Nanobody variants against an Asgard cyclophilin-like protein

The target is a cyclophilin TM1367-like domain-containing protein from the Asgard group: MCDTVSKLEVFPVSFTFEGFGEVEGEFYRIKAPHSTEKIWYALPIGGRCKTYENAEIFFLTDIQVKSEHPTFDVEPGDIAYWPMSKAICLFWEKIKPYSEVNIIGKITKNIELLPKVRNLARVVLSKRED

The starting nanobody, numbered sequentially like the target: QVQLVESGGGLVQAGDSLRLSCAASGLTFSRYNMGWFRQAPGREREFVASIASDGFTLYGTDSVKGRFAISRDNAKNTMYLQMNSLKPEDTAVYYCAARRGFFSLDKDSYWGQGTQVTVSS

The two are predicted to dock like this:
């Protein structure tokens, strides 16, 4: 079965970076339904960002989900769950991580803010109501 | 010139311990995220453990967690891998890597030549 837009159910989310700005995204279940669902029903989730120069931001959670249709191929704008560290990850460049991730969504607005986020900045991931 | 030199490998028996070292030169070590990878004959290179510039650590498989401990000493420009309770399946060439990002080995990654670890049953 091919992965098509007509089968997507999307869940709007927002990443609020304390005192800085807001990045919008959407979760979708079609690639990693258990990961997406578990995280969605745990929202809001807060943490401190880790970023080490370029290409990715992640923050640790207490959510545990196994690898689910995992991939080493990440596209700009992907939102992923990283089972190895129990982290939610944001990417703004195409990268190939050295450990697999579960893709759970994509960033839809303000991706240009991500490279400016400081290490250890506070973030809250929440459901977005539009 | 960036250079990473692994040492501490060897032949040991199951249950033994080894400590690997990766000495780095030609880079500002404290700014690099460091990692250990391994490759057994006929298999793909596999992630073992990593340690970020700020000390955050990550371990690969469940079989490695609790047995291996990664550390770094920025004053000595050296990363370590303490390997306890070694098993024959840990037999591999162990490589250290340095990169500016944490998540990816692409672009600006440096690799050592590797050190052989052989664990006999």
């Amino acid at each position: 079965m091919c992965d098509t837009v007509s089968k997507l159910e999307v869940f709007p989310v927002s990443f609020t970076f304390e005192g800085f700005g807001e990045v919008e995204g959407e979760f979708y279940r079609i690639k990693a339904p258990h990961s997406t669902e578990k995280i969605w029903y745990a929202l809001p989730i807060g943490g401190r960002c880790k970023t080490y120069e370029n290409a990715e931001i992640f923050f640790l959670t207490d959510i545990q989900v196994k690898s689910e249709h995992p991939t080493f191929d990440v596209e700009p704008g992907d939102i992923a769950y990283w089972p190895m560290s129990k982290a939610i990850c944001l990417f703004w460049e195409k990268i190939k991580p050295y450990s697999e991730v579960n893709i759970i969504g994509k960033i839809t607005k303000n991706i240009e803010l991500l490279p400016k986020v400081r290490n250890l900045a506070r973030v809250v991931l929440s459901k977005r109501e539009d | 010139q960036v250079q990473l030199v692994e040492s501490g490998g060897g032949l040991v028996q199951a249950g033994d311990s080894l400590r690997l070292s990766c000495a780095a030169s030609g880079l500002t070590f404290s700014r690099y995220n460091m990692g250990w990878f391994r490759q057994a004959p006929g298999r793909e290179r596999e992630f073992v453990a990593s340690i970020a510039s700020d000390g955050f650590t990550l371990y690969g498989t469940d079989s490695v967690k609790g047995r291996f401990a990664i550390s770094r000493d920025n004053a000595k420009n050296t990363m370590y891998l303490q390997m306890n309770s070694l098993k024959p399946e840990d037999t591999a060439v162990y490589y250290c890597a340095a990169r500016r990002g944490f998540f990816s080995l692409d672009k600006d990654s440096y690799w050592g030549q590797g050190t052989q670890v052989t664990v006999s049953s």

Every structure and binding outcome here is computed, and none has been measured.

1. What does F103K, in the binder's CDR3, do to the starting design? It is predicted to diminish binding sharply, and no reliable complex emerges. F103 sits against target E56, W82, C89, F91, I95, P97 and V101, while its backbone hydrogen-bonds to E56 and Y98. This pocket is mostly hydrophobic, so burying a charged lysine there is probably costly.

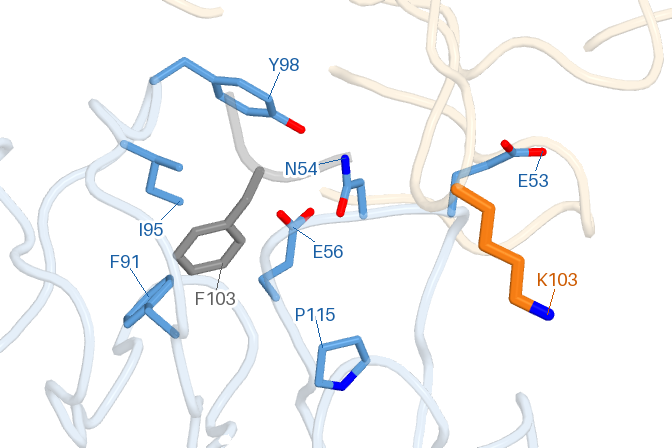
F103K is overlaid on the earlier pose, with the old side chain gray, the new one orange and target residues, including E56, F91, I95 and Y98, blue. Each close-up shows one of several predicted models, with close polar atoms joined by dashes; the discussion ignores those that don't recur across predictions.

2. How does F103P fare at the same position? Predicted affinity falls steeply, again without a credible pose. Proline is nonpolar, but it lacks a backbone NH and constrains the loop. It may therefore disrupt the main-chain bonds to target E56 and Y98, besides filling less of the pocket.

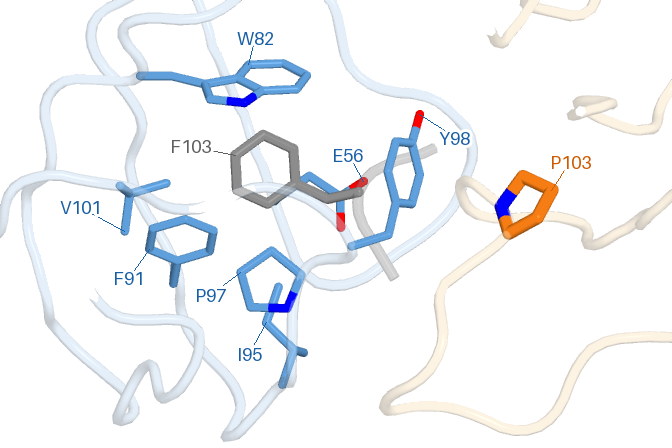
F103P is overlaid on the earlier pose among target E56, W82, F91, I95 and Y98.

3. What follows from R100Y, also in CDR3? The variant ranks far lower, and the model cannot place it with confidence. R100 forms a salt bridge with E53 in a target loop. Tyrosine carries no positive charge, so losing that pairing is the likely cause.

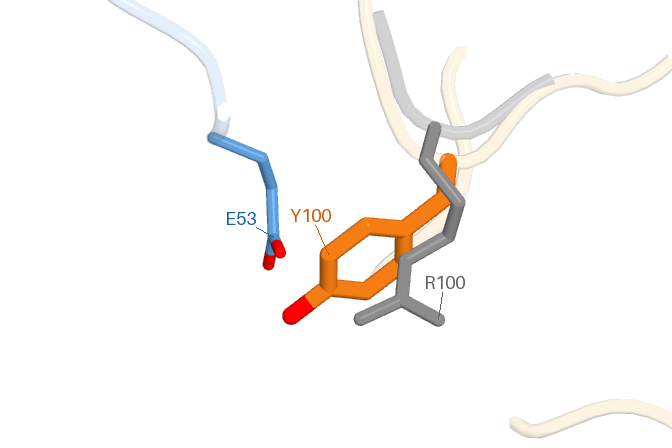
R100Y is overlaid on the earlier pose beside target E53.

4. How does D54N/Y59N/F102L, spanning CDR2 and CDR3, compare? It scores far below the starting design and yields no dependable pose. Binder D54 hydrogen-bonds to target Y52, binder Y59 only grazes M84, and binder F102 lies against Y52, F58 and W82. With all three changed together, none can be singled out.

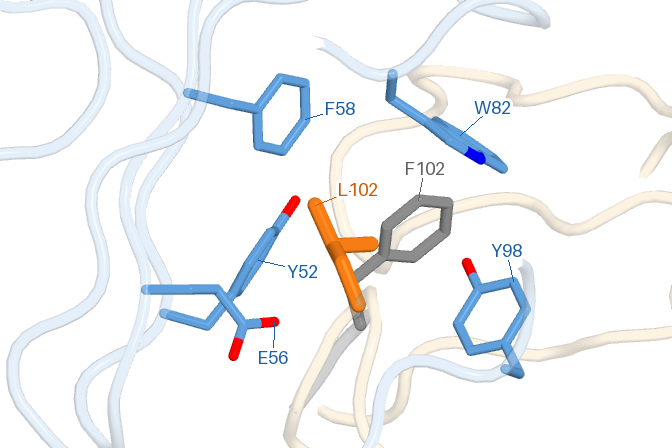
F102L is shown with target Y52, E56, F58, W82 and Y98.

5. What is the effect of L105F in CDR3? It is predicted to boost binding, and this variant becomes the current lead. Both leucine and phenylalanine rest against target Y98. The partner is unchanged, but an aromatic ring plausibly offers the tyrosine a broader surface.

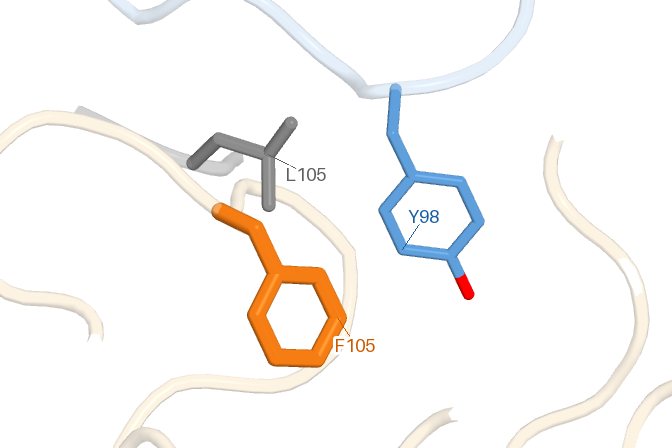
L105F is shown beside target Y98.

6. With F105 in place, what does F103I do? It is predicted to be neutral, and the current lead keeps F103. Isoleucine preserves the backbone bonds to target E56 and Y98 and the contacts with E56, F58 and W82, and it also touches F91. Set beside lysine and proline, this suggests that the pocket needs hydrophobic bulk and an ordinary backbone, with aromaticity optional.

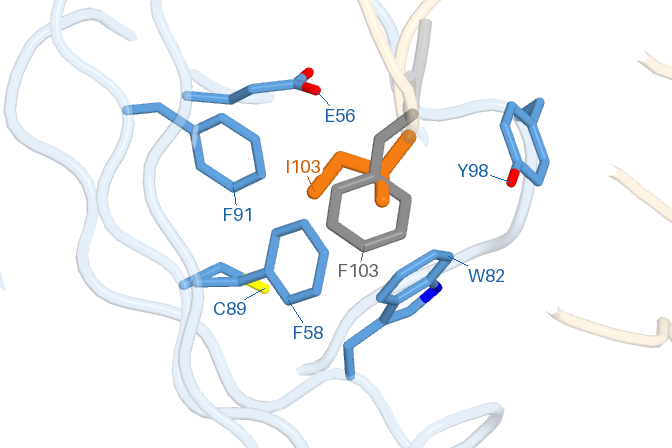
F103I is shown among target E56, F58, W82, C89, F91 and Y98.

7. Where does D54N/F102Y/S104N, in CDR2 and CDR3, rank? Far lower than the current lead, with no trustworthy complex. In the lead, binder D54 hydrogen-bonds to target Y52 and N119, F102 meets target Y52 and F58, and S104 touches I95 and bonds to the K96 backbone. D54N has now appeared in two heavily penalized variants, but never alone, so its share is uncertain.

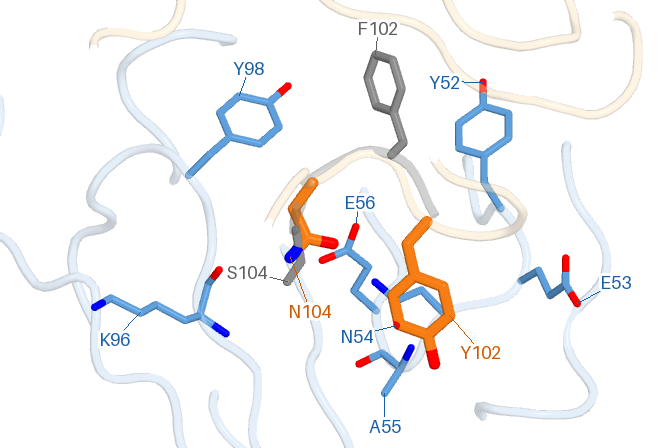
S104N and F102Y are overlaid on the earlier pose near target Y52, E56, K96 and Y98.

8. What happens with Y59F in CDR2? Predicted affinity rises, and the current lead now carries Y59F/L105F. The mutation removes a hydroxyl from a residue that only brushes target M84, before and after. Elsewhere, binder F103 gains contact with target V101, but the contacts do not clearly explain the gain.

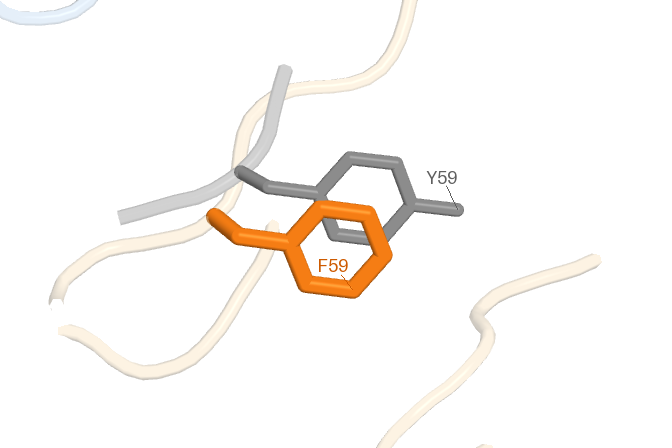
Y59F is shown, with no target residue near enough to draw.

9. How does F56I, in CDR2, compare with the current lead? It is predicted to be strongly deleterious, leaving the binding mode unresolved. The binder's F56 covers K50, F58 and L60 on the target's strands. Isoleucine is hydrophobic too, but its shorter, branched shape probably cannot span this patch as a flat ring does.

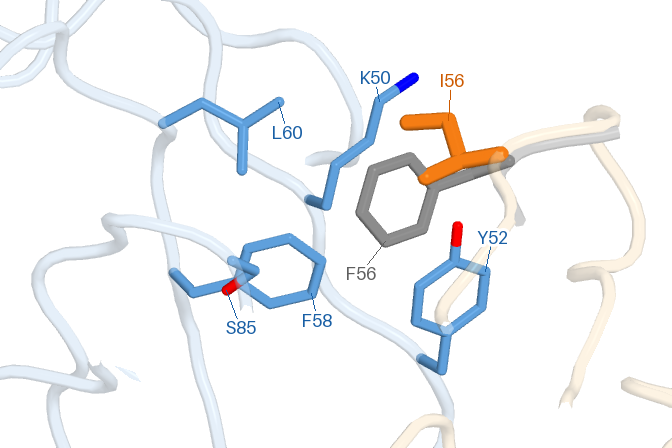
F56I is shown with target K50, Y52, F58, L60 and S85.

10. What does F102L do on its own? It scores below the current lead. Phenylalanine touches both Y52 and F58 of the target, whereas leucine here reaches only Y52. Binder R99 gains contact with target Y98, but binder N33, F47 and S50 lose their links to Y52, M84 and Y98, respectively. In this setting the smaller side chain seems to seat the loop less well.

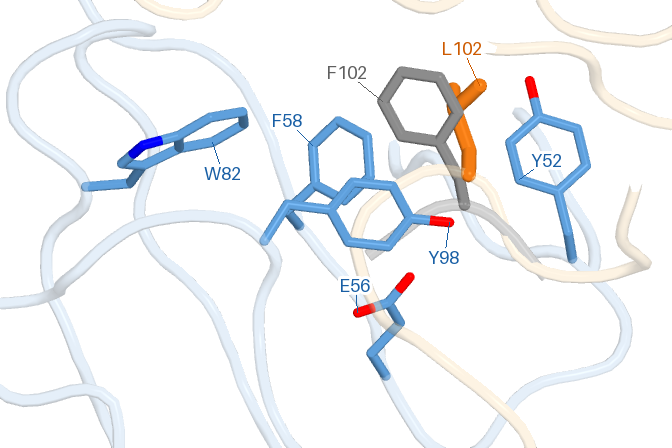
F102L is shown near target Y52, E56, F58, W82 and Y98.

11. And what of F102M? Predicted affinity falls here as well. Methionine keeps target Y52 and adds a backbone bond to E56, but it too misses F58. Binder R99 again engages Y98, while binder S50 loses its bond to Y98 and binder L58 leaves M84 and S85. The shared pattern suggests that position 102 should reach both aromatic rings.

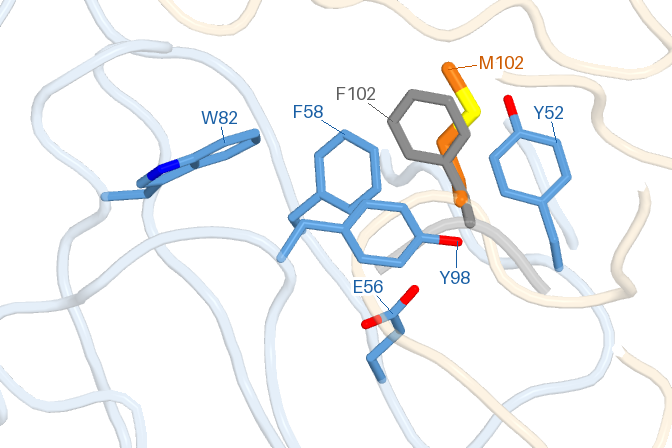
F102M is shown near target Y52, E56, F58, W82 and Y98.

12. How does N33D/F59Y/R100Y, with one mutation in each CDR, fare? It ranks far lower, and the nanobody adopts a different pose. Binder N33 had touched target Y52 and R100 had paired with E53, but neither replacement finds a stable partner. The restored Y59 skims target P44 instead of M84. The result fits the earlier effects of R100Y and Y59F, and leaves the role of N33D unknown.

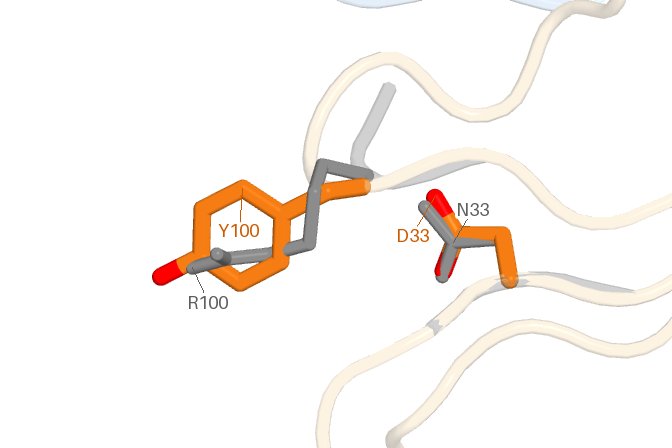
R100Y and N33D are shown with the old binder overlaid on the new pose and no target residue near enough to draw.

13. What comes of A52W/F102M/S104H, in CDR2 and CDR3? It is predicted to diminish binding greatly, and no convincing pose is found. The binder's small A52 sits against the target's Y52, and S104 bonds to the target's K96 backbone. Larger residues could crowd either spot, but neither is tested separately, and F102M already carries a penalty.

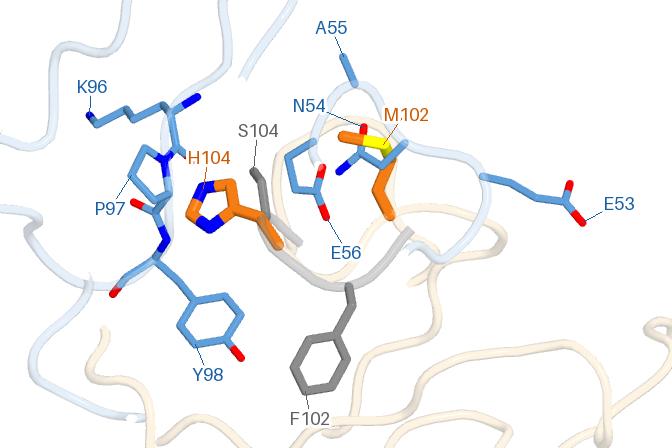
F102M and S104H are overlaid on the earlier pose near target E53, E56, K96 and Y98.

14. What does adding a side chain to CDR3 through G101N do? The mutation is predicted to be deleterious. Glycine lies at the fringe of target Y52, E53 and N54, and asparagine makes firmer contact with N54. Binder F102 gains backbone bonds to E56 and Y98, but F103 trades I95 and V101 for F58, and S104 loses its bond to K96. Glycine may allow a loop shape that better seats its neighbors.

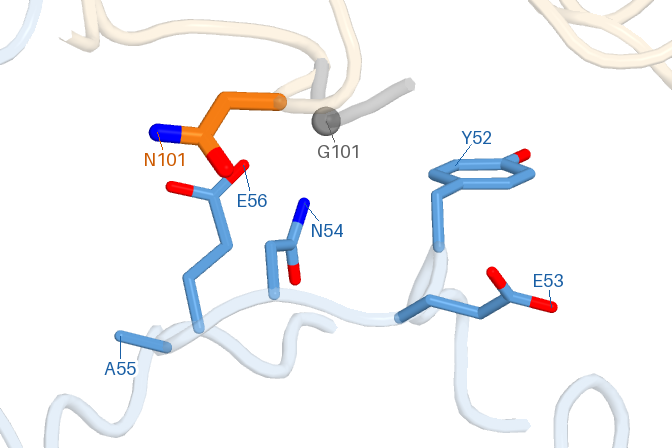
G101N is shown beside target Y52, E53, N54, A55 and E56.

15. How does L58Q in CDR2 perform? Predicted affinity drops sharply, and the complex can no longer be modelled reliably. The binder's L58 nestles against target W82, M84 and S85. A polar amide is probably a poor match for this largely nonpolar surface.

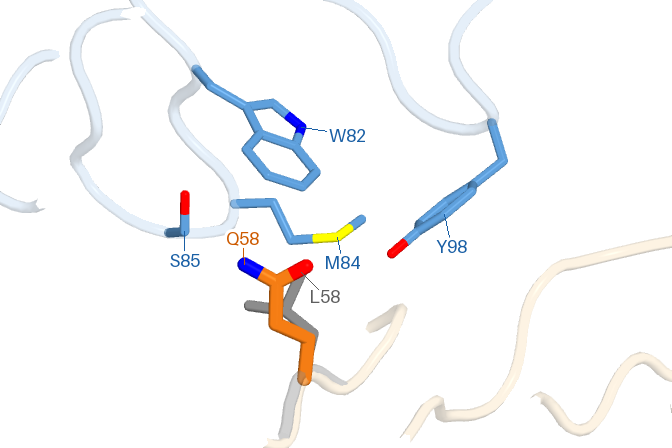
L58Q is overlaid on the earlier pose near target W82, M84, S85 and Y98.

16. What is the result of R99L/F102L/D106I, all in CDR3? It scores far above the current lead and replaces it, in a shifted pose. Binder R99 and D106 had only marginal contact with target N54 and K96. Now L99 lies against Y98, and I106 against A55 and E56. L102 reaches both Y52 and F58 and bonds to E56 through its backbone. Binder G101 gains a backbone bond to Y98, while S50 and D54 lose their bonds to Y98 and Y52. Swapping two underused charges for hydrophobic contacts may explain the gain, though neither swap is isolated. F102L ranked lower alone, so its effect may depend on these neighbors.

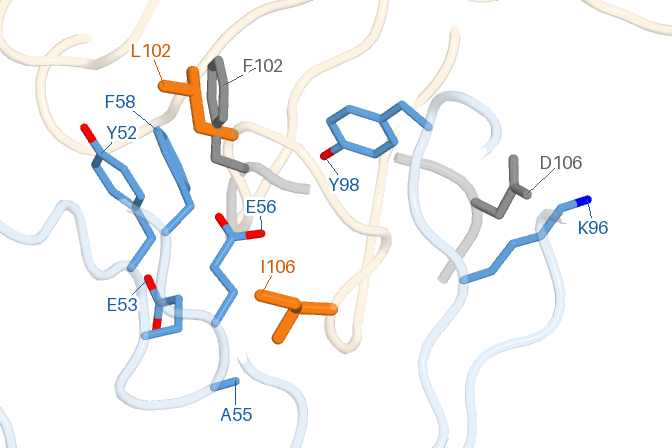
F102L and D106I are shown with target Y52, A55, E56, F58, K96 and Y98.

17. In this background, what does L58P in CDR2 do? Predicted affinity is about unchanged, so the current lead keeps L58. Leucine now touches target F58 and W82, whereas proline touches S85. Binder F47 and F59 pick up M84, and binder D54 loses a salt bridge to K50. These changes appear to offset one another, and proline, unlike glutamine, keeps the position nonpolar.

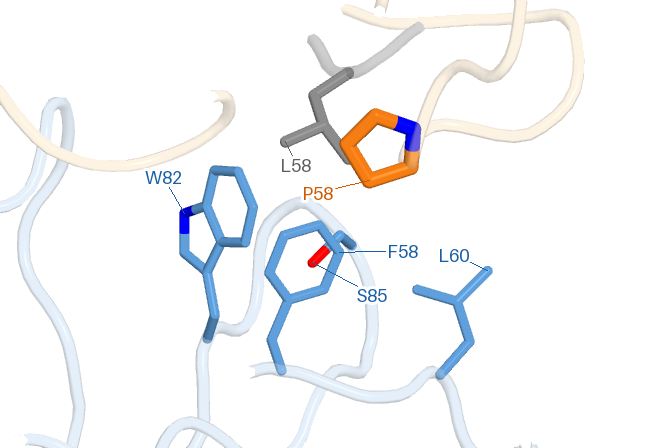
L58P is shown near target F58, L60, W82 and S85.

The best design overall is variant 16, which carries Y59F/R99L/F102L/L105F/D106I and ranks far higher than the start, with a confidently predicted interface: QVQLVESGGGLVQAGDSLRLSCAASGLTFSRYNMGWFRQAPGREREFVASIASDGFTLFGTDSVKGRFAISRDNAKNTMYLQMNSLKPEDTAVYYCAALRGLFSFIKDSYWGQGTQVTVSS

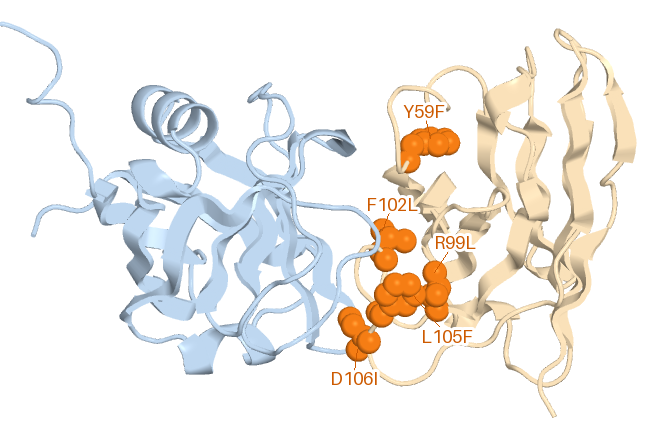
The final complex shows the target in pale blue, the binder in pale orange and the side chains that differ from the start as orange spheres.

Against this target, the predictions favor a largely hydrophobic CDR3 held in place by backbone hydrogen bonds to target E56, K96 and Y98. Binder position 103 needs a sizable nonpolar residue, phenylalanine or isoleucine, in the pocket around W82 and F91. Position 102 does best when it reaches both target Y52 and F58, which leucine manages only alongside L99 and I106. Target Y98 favors nonpolar neighbors, with F105 and L99 joining the framework's F37 and F47. In CDR2, the predictions favor a ring at binder position 56 over target K50, F58 and L60, a nonpolar residue at 58, and phenylalanine over tyrosine at 59.

Among charged residues, the predictions support keeping binder R100 opposite target E53. Binder D54, finally paired with target K50, and S104 also seem worth keeping, though they were changed only in combinations. The binder mutations to avoid are lysine or proline at 103, tyrosine at 100, asparagine in place of G101, isoleucine at 56 and glutamine at 58.